Substitutions in a minibinder against a 2TM domain-containing protein

The starting design is a 94-residue minibinder that lays two helices against a largely helical 2TM domain-containing protein from Microbacteriaceae.

Starting design: GPPPGLSYDERAEILIAALEIEVREFARLVEDVVNDDDDSPEIRRFKRAILRIAVLFEIIGYEEILRVFPFEDPRLRRRFERLIRRLYRLLRRL

Target: MSDQELRDVAKKRLKKQAEFKRYLWTWLGVSVLCSAIWLITSPTEYFWPIWVIFGMGIGALFSGIEAYGKAPTVITDSDIDAEVEKLKGKK

Folding the sequences together gives this model.
């Protein structure tokens, strides 16, 4: 695998991880906000935020798998070297 | 007297703004799957099925909001209706 191919894979992975983190924060923020709006507006109504929270949650799980699900195929020599150093107990 | 709480229009504006951000993030996930050439046809169908389920739950929730939330400003209601239409467009792409 060429250096350029490794750089392209790393860039794509980092982009997916950044997108996942942004989506996760959005999911948490929207979940809290929808629940708060339900509570102050219609607490006797059916808890309608559940559908939004669950739908976004499926999206978050999907995005997380996209960001980290191919980790074995993107392991590099530097990742291996870092893990070897960790096992040796180096600071 | 004491200051009033948030009006229904203020609550609606906050809710719609947050949901617009959410739909934008979700649309990015959909576009990534639709435009990705690297996956096999079986993997693409699986990813699309997962996101289709997610969008269906979103639509149920957004339609319920449209039904029960006390929108008073028709401009805010129309803005939210446009957001729901965007979810249906995402479903058609999947």
């Amino acid at each position: 695998m060429s250096d350029q191919e490794l750089r392209d894979v790393a860039k794509k992975r980092l982009k997916k991880q950044a997108e996942f983190k942004r989506y996760l924060w959005t999911w948490l923020g929207v979940s809290v906000l929808c629940s708060a709006i339900w509570l102050i507006t219609s607490p006797t109504e059916y808890f309608w935020p559940i559908w939004v929270i669950f739908g976004m949650g499926i999206g978050a799980l999907f995005s997380g798998i996209e960001a980290y699900g191919k980790a074995p195929t993107v392991i590099t020599d530097s990742d291996i070297d870092a893990e070897v150093e960790k096992l040796k107990g180096k600071k | 007297g004491p200051p009033p709480g948030l009006s229904y229009d203020e609550r609606a504006e906050i809710l719609i703004a947050a949901l617009e951000i959410e739909v934008r993030e979700f649309a990015r996930l959909v576009e990534d799957v639709v435009n990705d050439d690297d996956d096999s046809p079986e993997i693409r169908r699986f990813k699309r099925a997962i996101l289709r389920i997610a969008v269906l739950f979103e639509i149920i929730g957004y339609e319920e909001i449209l039904r029960v939330f006390p929108f008073e400003d028709p401009r805010l209601r129309r803005r939210f209706e446009r957001l729901i239409r965007r979810l249906y467009r995402l479903l058609r792409r999947l």

The binder's first helix runs from target Thr41 and Ile37, past Val30, to Tyr23 and Arg22. Its second helix follows target Trp48, Trp51, Gly55, Ile58 and Phe62. Salt bridges border this mostly nonpolar surface, including binder Glu25 with target Arg22 and binder Lys47 with target Glu66. Every structure here, and every gain, loss or neutral result, is computed rather than measured. Each mutant is made from the parent sequence, meaning the best binder up to that point.

Mutant 1. The substitution p.Asp32Glu leaves predicted binding about the same. The longer acid, on the first helix, forms a salt bridge with target Lys16 but remains near the negative charge of target Glu19. The lingering repulsion may limit the value of the new pairing.

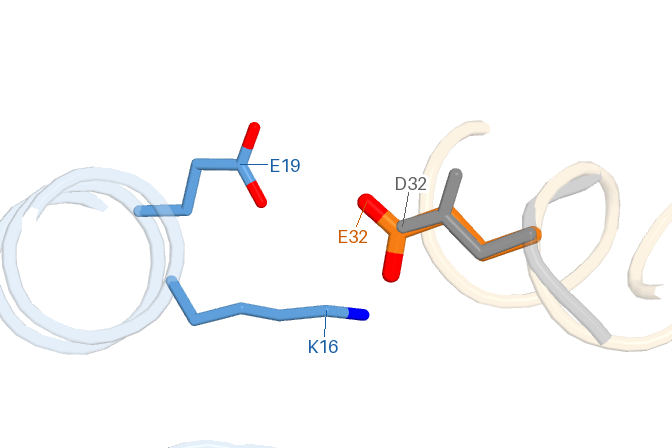
The p.Asp32Glu site, with the old side chain in gray, the new one in orange, and target Lys16 and Glu19 in blue. The close-ups each come from a single predicted structure, whose polar contacts are dashed; the text counts only contacts that most of the models share.

Mutant 2. With p.Val68Ile, predicted binding is weaker. Both side chains rest against target Trp48 from the end of the second helix, so the added carbon finds no new partner. Elsewhere, binder Arg11 loses target Ile40 and binder Leu15 loses target Cys34, suggesting that the extra bulk shifts how the binder sits.

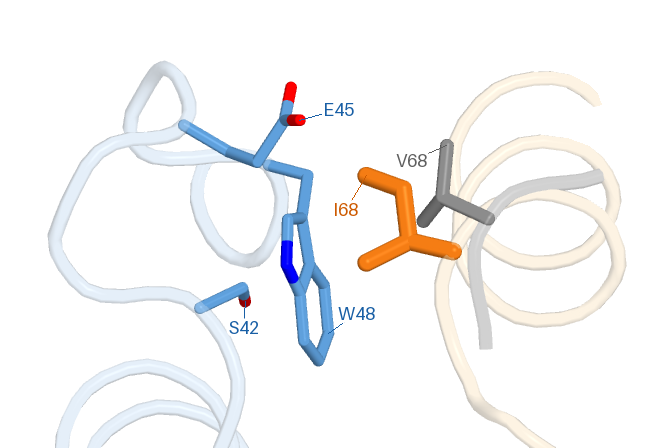
The p.Val68Ile site with target Ser42, Glu45 and Trp48.

Mutant 3. The combination of p.Ile65Leu, p.Val68Trp and p.Phe69Gln is inferior by the score. Binder Leu65 and Trp68 both retain target Trp48, the former adding target Ile37 and the latter target Ser42 and Glu45. In the adjoining loop, binder Gln69 only grazes target Ile37, whereas phenylalanine covers both that residue and target Thr41. Losing this nonpolar cover may outweigh the gains, but the substitutions cannot be judged separately.

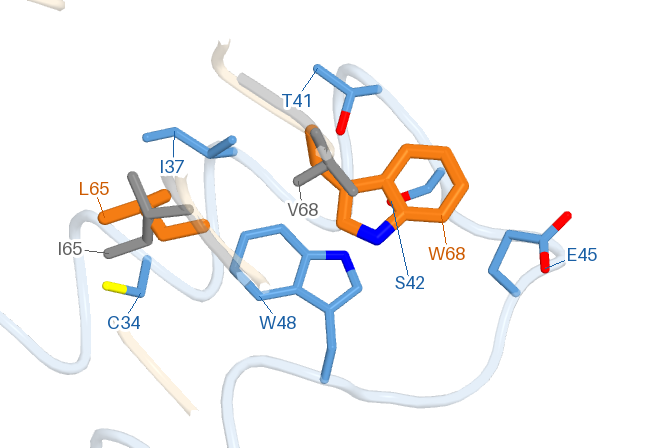
The p.Val68Trp and p.Ile65Leu sites, with the old binder overlaid on the new pose, near target Ile37, Ser42, Glu45 and Trp48.

Mutant 4. The substitution p.Leu19Asp is predicted to destabilize the complex greatly. The first-helix leucine lies just within reach of target Val30, Cys34 and Val52, while aspartate skims only the first of these. Although little direct contact is lost, a charge in such nonpolar surroundings probably gives up water without finding a partner.

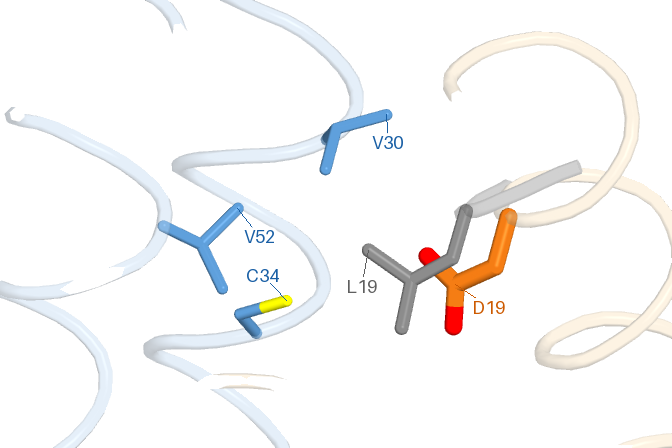
The p.Leu19Asp site with target Val30, Cys34 and Val52.

Mutant 5. Predicted binding is far weaker with p.Glu22Arg. Arginine keeps the first-helix glutamate's contacts with target Val30 and Met56 and adds target Thr26, but forms no salt bridge. A long, positively charged side chain may be hard to accommodate against this uncharged patch, however much of it the residue touches.

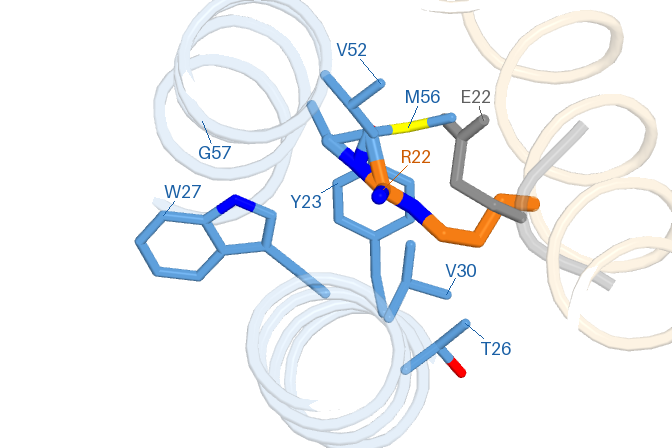
The p.Glu22Arg site among target Tyr23, Thr26, Trp27, Val30 and Met56.

Mutant 6. Introducing p.Phe26Tyr is predicted to impair binding. The ring, midway along the first helix, still meets target Tyr23, and its new hydroxyl hydrogen-bonds to the backbone of target Gly55. That bond may not repay the cost of fitting a polar group between the helices. Binder Arg11 also loses its hydrogen bonds to the target.

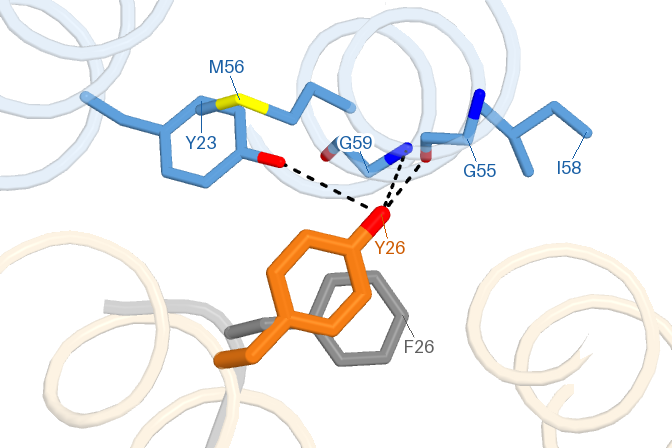
The p.Phe26Tyr site with target Tyr23, Gly55, Met56 and Gly59.

Mutant 7. The p.Arg11Glu mutant is about level with the parent sequence by the score. Arginine, early in the first helix, lies along target Ile37 and Ile40 and hydrogen-bonds to target Thr41 and the Ile40 backbone. Glutamate merely brushes target Ile40. The arginine's bonds therefore seem to contribute little, which makes their loss an unlikely explanation for the earlier declines.

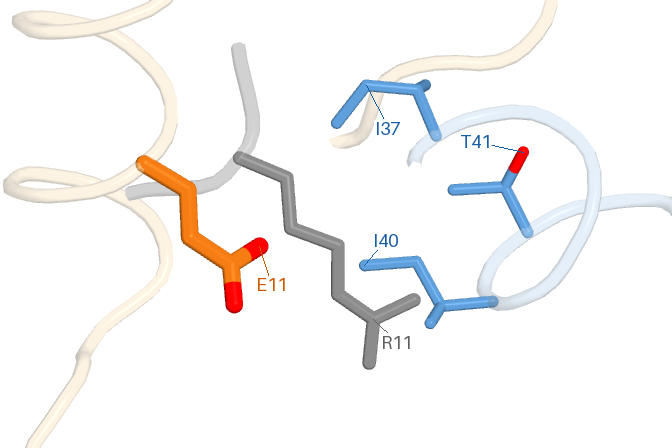
The p.Arg11Glu site with target Ile37, Ile40 and Thr41.

Mutant 8. With p.Leu29Val, predicted binding is stronger. Valine keeps the leucine's contacts with target Tyr23 and Gly59 and adds target Ser63. The shorter side chain may let the first helix settle closer to these small glycine and serine residues. Binder Leu15 and Leu19 also gain target Leu33 and Val30, respectively, while binder Arg11 loses its hydrogen bonds. This mutant becomes the parent sequence.

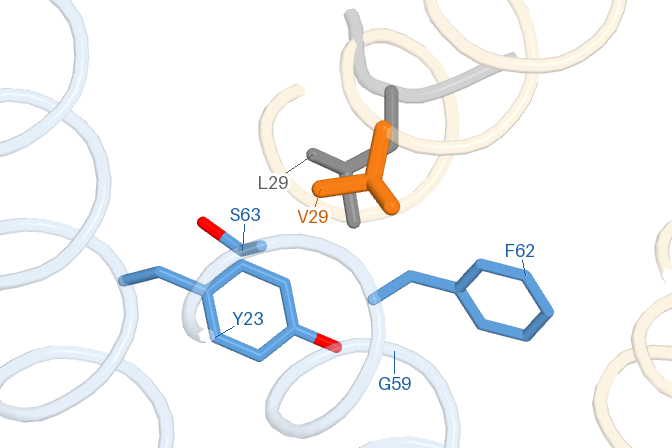
The p.Leu29Val site with target Tyr23, Gly59, Phe62 and Ser63.

Mutant 9. The substitution p.Asp36Glu has no clear effect on predicted binding. This loop residue gains a salt bridge to target Lys70 but stays near the like-charged target Glu66. Meanwhile, binder Asp32 loses both an attraction to target Lys16 and a repulsion from target Glu66, so the electrostatic changes may roughly cancel.

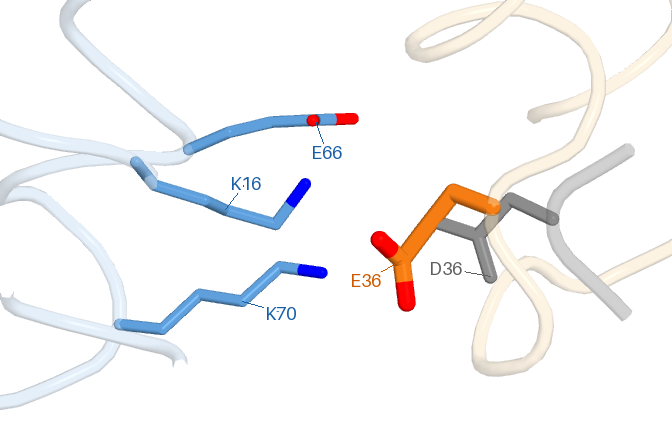
The p.Asp36Glu site with target Lys16, Glu66 and Lys70.

Mutant 10. By the score, p.Ile65Gly is far inferior. Isoleucine supports the ring of target Trp48, which glycine hardly reaches. The likely cost is lost hydrophobic contact, perhaps compounded by glycine's flexibility loosening the second helix.

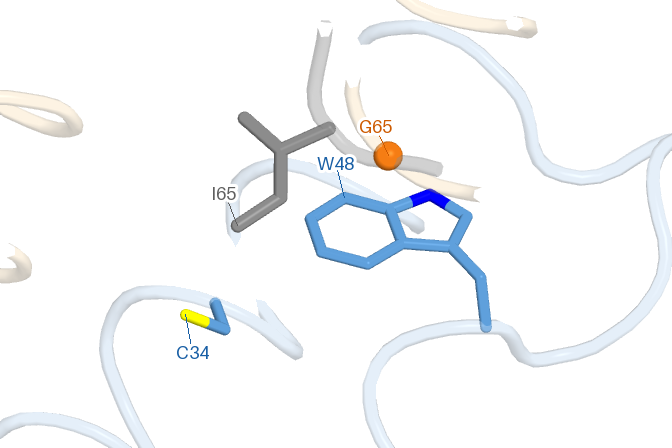
The p.Ile65Gly site with target Cys34 and Trp48.

Mutant 11. The substitution p.Phe26Gly is predicted to impair binding severely. In this parent sequence the ring makes only light contact with target Tyr23 and Gly55, and glycine retains a trace of the former. However, binder Val29 also loses target Gly59, and binder Glu58 loses its hydrogen bond to the backbone of target Met56. The ring may fill space that keeps its neighbors positioned.

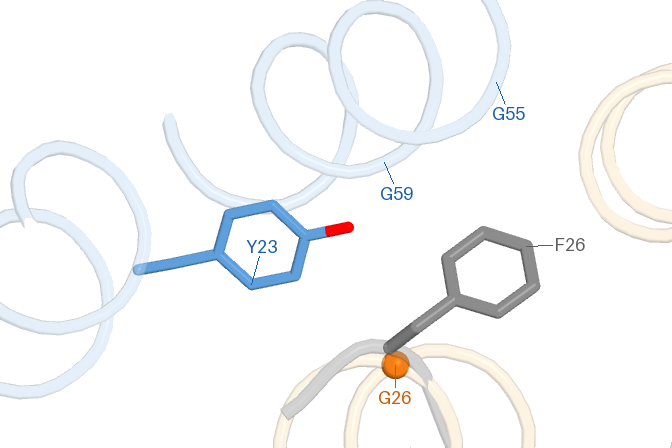
The p.Phe26Gly site with target Tyr23, Gly55 and Gly59.

Mutant 12. Together, p.Arg28Glu, p.Val29Thr and p.Arg67Leu are predicted to destabilize the complex greatly. Salt bridges disappear between binder Arg28 and target Glu19 and between binder Arg67 and target Glu45, and neither replacement makes a firm contact. Binder Thr29, a polar counterpart of valine, keeps target Tyr23 but loses target Gly59 and Ser63. Any of these losses could contribute.

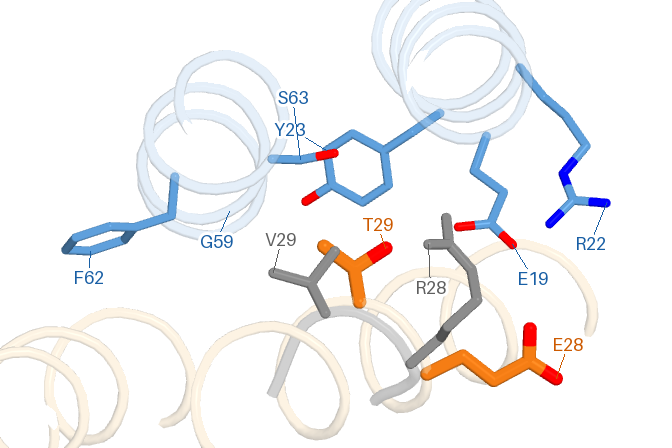
The p.Val29Thr and p.Arg28Glu sites with target Glu19, Arg22, Tyr23, Gly59 and Ser63.

Mutant 13. Predicted binding is much weaker with p.Val29Ile. Isoleucine holds target Tyr23 but trades target Gly59 and Ser63 for Phe62, and the contacts that binder Leu15 and Leu19 gain in mutant 8 vanish. Leucine is equally large yet reaches target Gly59, so shape appears to matter here along with volume.

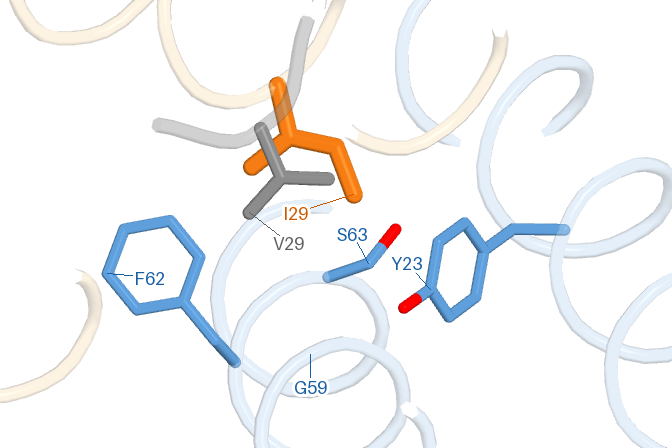
The p.Val29Ile site with target Tyr23, Gly59, Phe62 and Ser63.

Mutant 14. The p.Ala54Leu mutant is far inferior by the score. Either residue meets target Gly55 and Ile58 from the second helix. With leucine, though, binder Leu15, Leu19 and Val29 lose target Leu33, Val30 and Gly59, respectively. A glycine on the target permits close approach, and a bulky residue opposite it plausibly wedges the binder away.

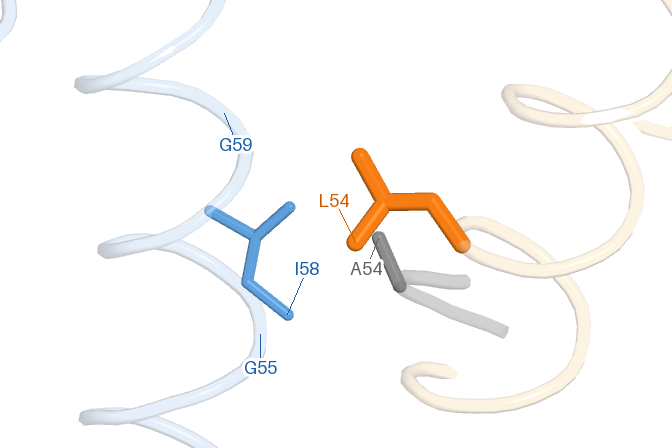
The p.Ala54Leu site with target Gly55, Ile58 and Gly59.

Mutant 15. Combining p.Pro4Ser, p.Glu22Ala and p.Ile60Arg is predicted to improve binding. Binder position 4, in a loop, has no lasting target contact before or after. Binder Ala22 keeps target Val30, gives up target Thr26 and Met56, and removes a charge from a largely nonpolar patch. On the second helix, binder Arg60 preserves the contact with target Trp51 and adds a hydrogen bond to target Tyr46. The individual effects are unresolved, and all three substitutions enter the parent sequence.

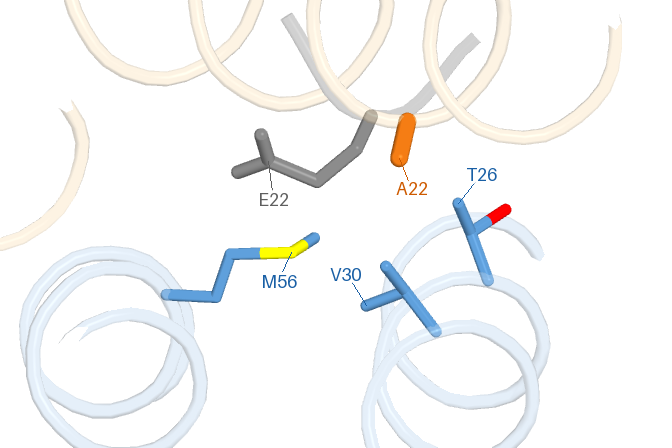
The p.Glu22Ala site with target Thr26, Val30 and Met56.

Mutant 16. With p.Arg60Met, predicted binding is essentially unchanged. Methionine lies against target Trp51 as arginine does, but lacks the hydrogen bond to target Tyr46. That bond thus seems dispensable and is unlikely to explain the preceding gain by itself. The parent sequence keeps arginine.

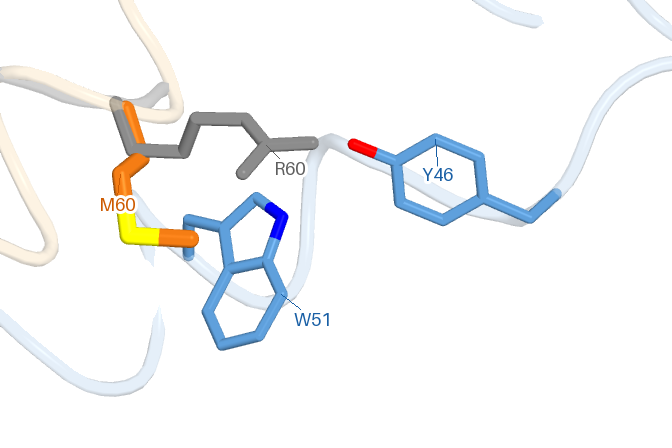
The p.Arg60Met site with target Tyr46 and Trp51.

Mutant 17. The substitution p.Phe26Ala is predicted to destabilize the complex severely. The ring now rests on target Met56, whereas alanine only skims target Tyr23, and binder Leu19, Ala22 and Val29 lose target Leu33, Val30 and Gly59, respectively. Because alanine favors helices, the declines with both alanine and glycine point to the missing ring more than to backbone flexibility.

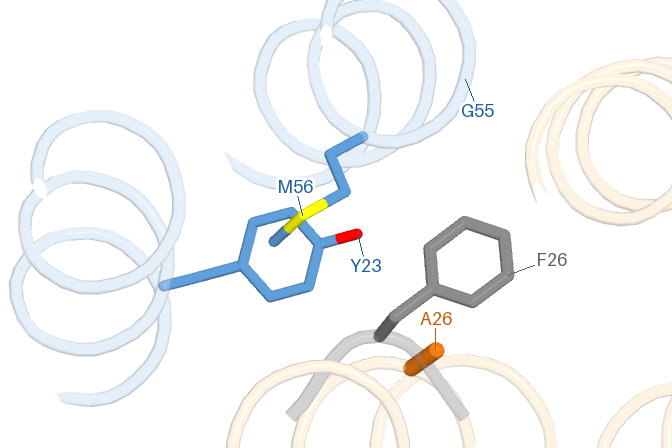
The p.Phe26Ala site with target Tyr23, Gly55 and Met56.

Mutant 18. By the score, p.Val68Ala is comparable to the parent sequence, which keeps valine. Alanine gives up target Thr41 but still touches target Trp48, and binder Glu64 no longer sits near the like-charged target Glu45. Read alongside mutant 2, this suggests that the position tolerates trimming better than enlargement.

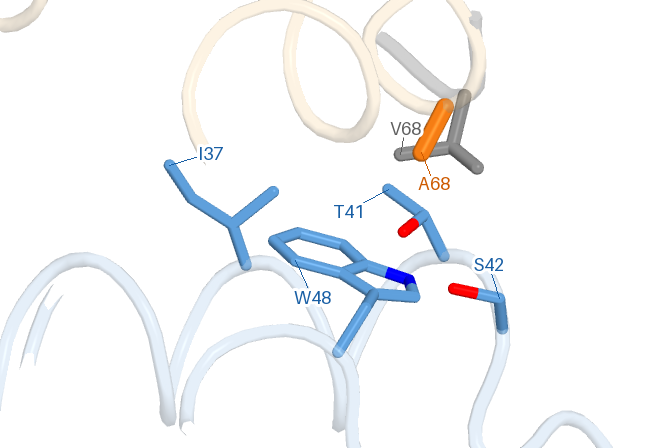
The p.Val68Ala site with target Ile37, Thr41, Ser42 and Trp48.

Mutant 19. Predicted binding is weaker with p.Val29Tyr. Tyrosine retains target Tyr23, Gly59 and Ser63, adds target Phe62, and hydrogen-bonds to the backbone of target Ser63. Binder Val33, however, loses target Phe62. The large ring may displace its neighbor, though the contacts do not fully explain the decline.

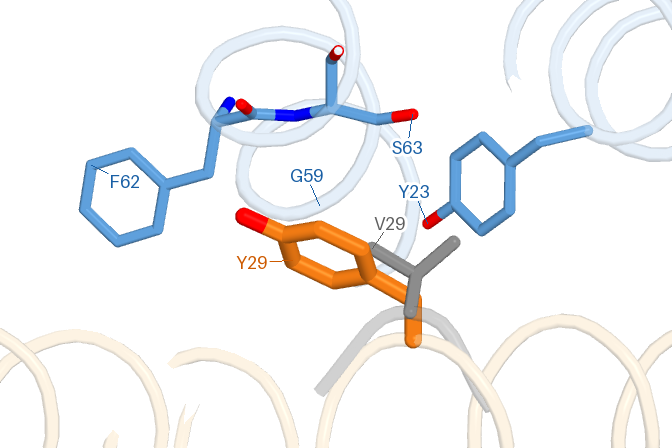
The p.Val29Tyr site with target Tyr23, Gly59, Phe62 and Ser63.

The best design overall is mutant 15, which carries p.Pro4Ser, p.Glu22Ala, p.Leu29Val and p.Ile60Arg. It is far superior to the starting design by the score, and its interface is predicted with confidence.

Final design: GPPSGLSYDERAEILIAALEIAVREFARVVEDVVNDDDDSPEIRRFKRAILRIAVLFEIRGYEEILRVFPFEDPRLRRRFERLIRRLYRLLRRL

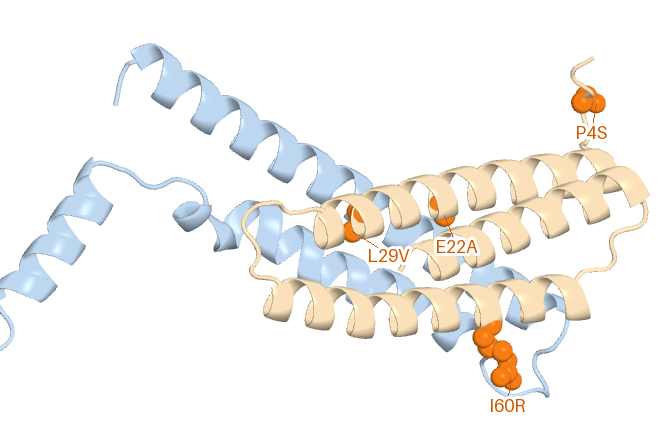
The whole final complex, with the target in pale blue, the binder in pale orange, and side chains that differ from the start as orange spheres.

Against this target, the predictions favor a closely fitted nonpolar center. On the binder, that means valine at position 29, facing target Tyr23, Gly59 and Ser63, and a small alanine at 54, facing target Gly55 and Ile58. Bulk is favored at binder Phe26, against target Met56, and at binder Ile65, against target Trp48. Binder position 19 prefers leucine to an acid, and alanine appears to suit position 22, although it is tested only in combination. Binder Phe57 and Glu58 also lie in this center, but their importance is untested.

The edges look more forgiving. Binder position 60 accepts arginine or methionine beside target Trp51, position 68 accepts valine or alanine, and Arg11 is replaceable. Longer acids at binder positions 32 and 36 bring no predicted benefit.

The predictions disfavor binders with aspartate at 19, arginine at 22, a truncated or hydroxylated side chain at 26, glycine at 65, or extra bulk at 29, 54 or 68. Across these mutants, they appear to reward the fit of the nonpolar surface more than an added hydrogen bond or salt bridge.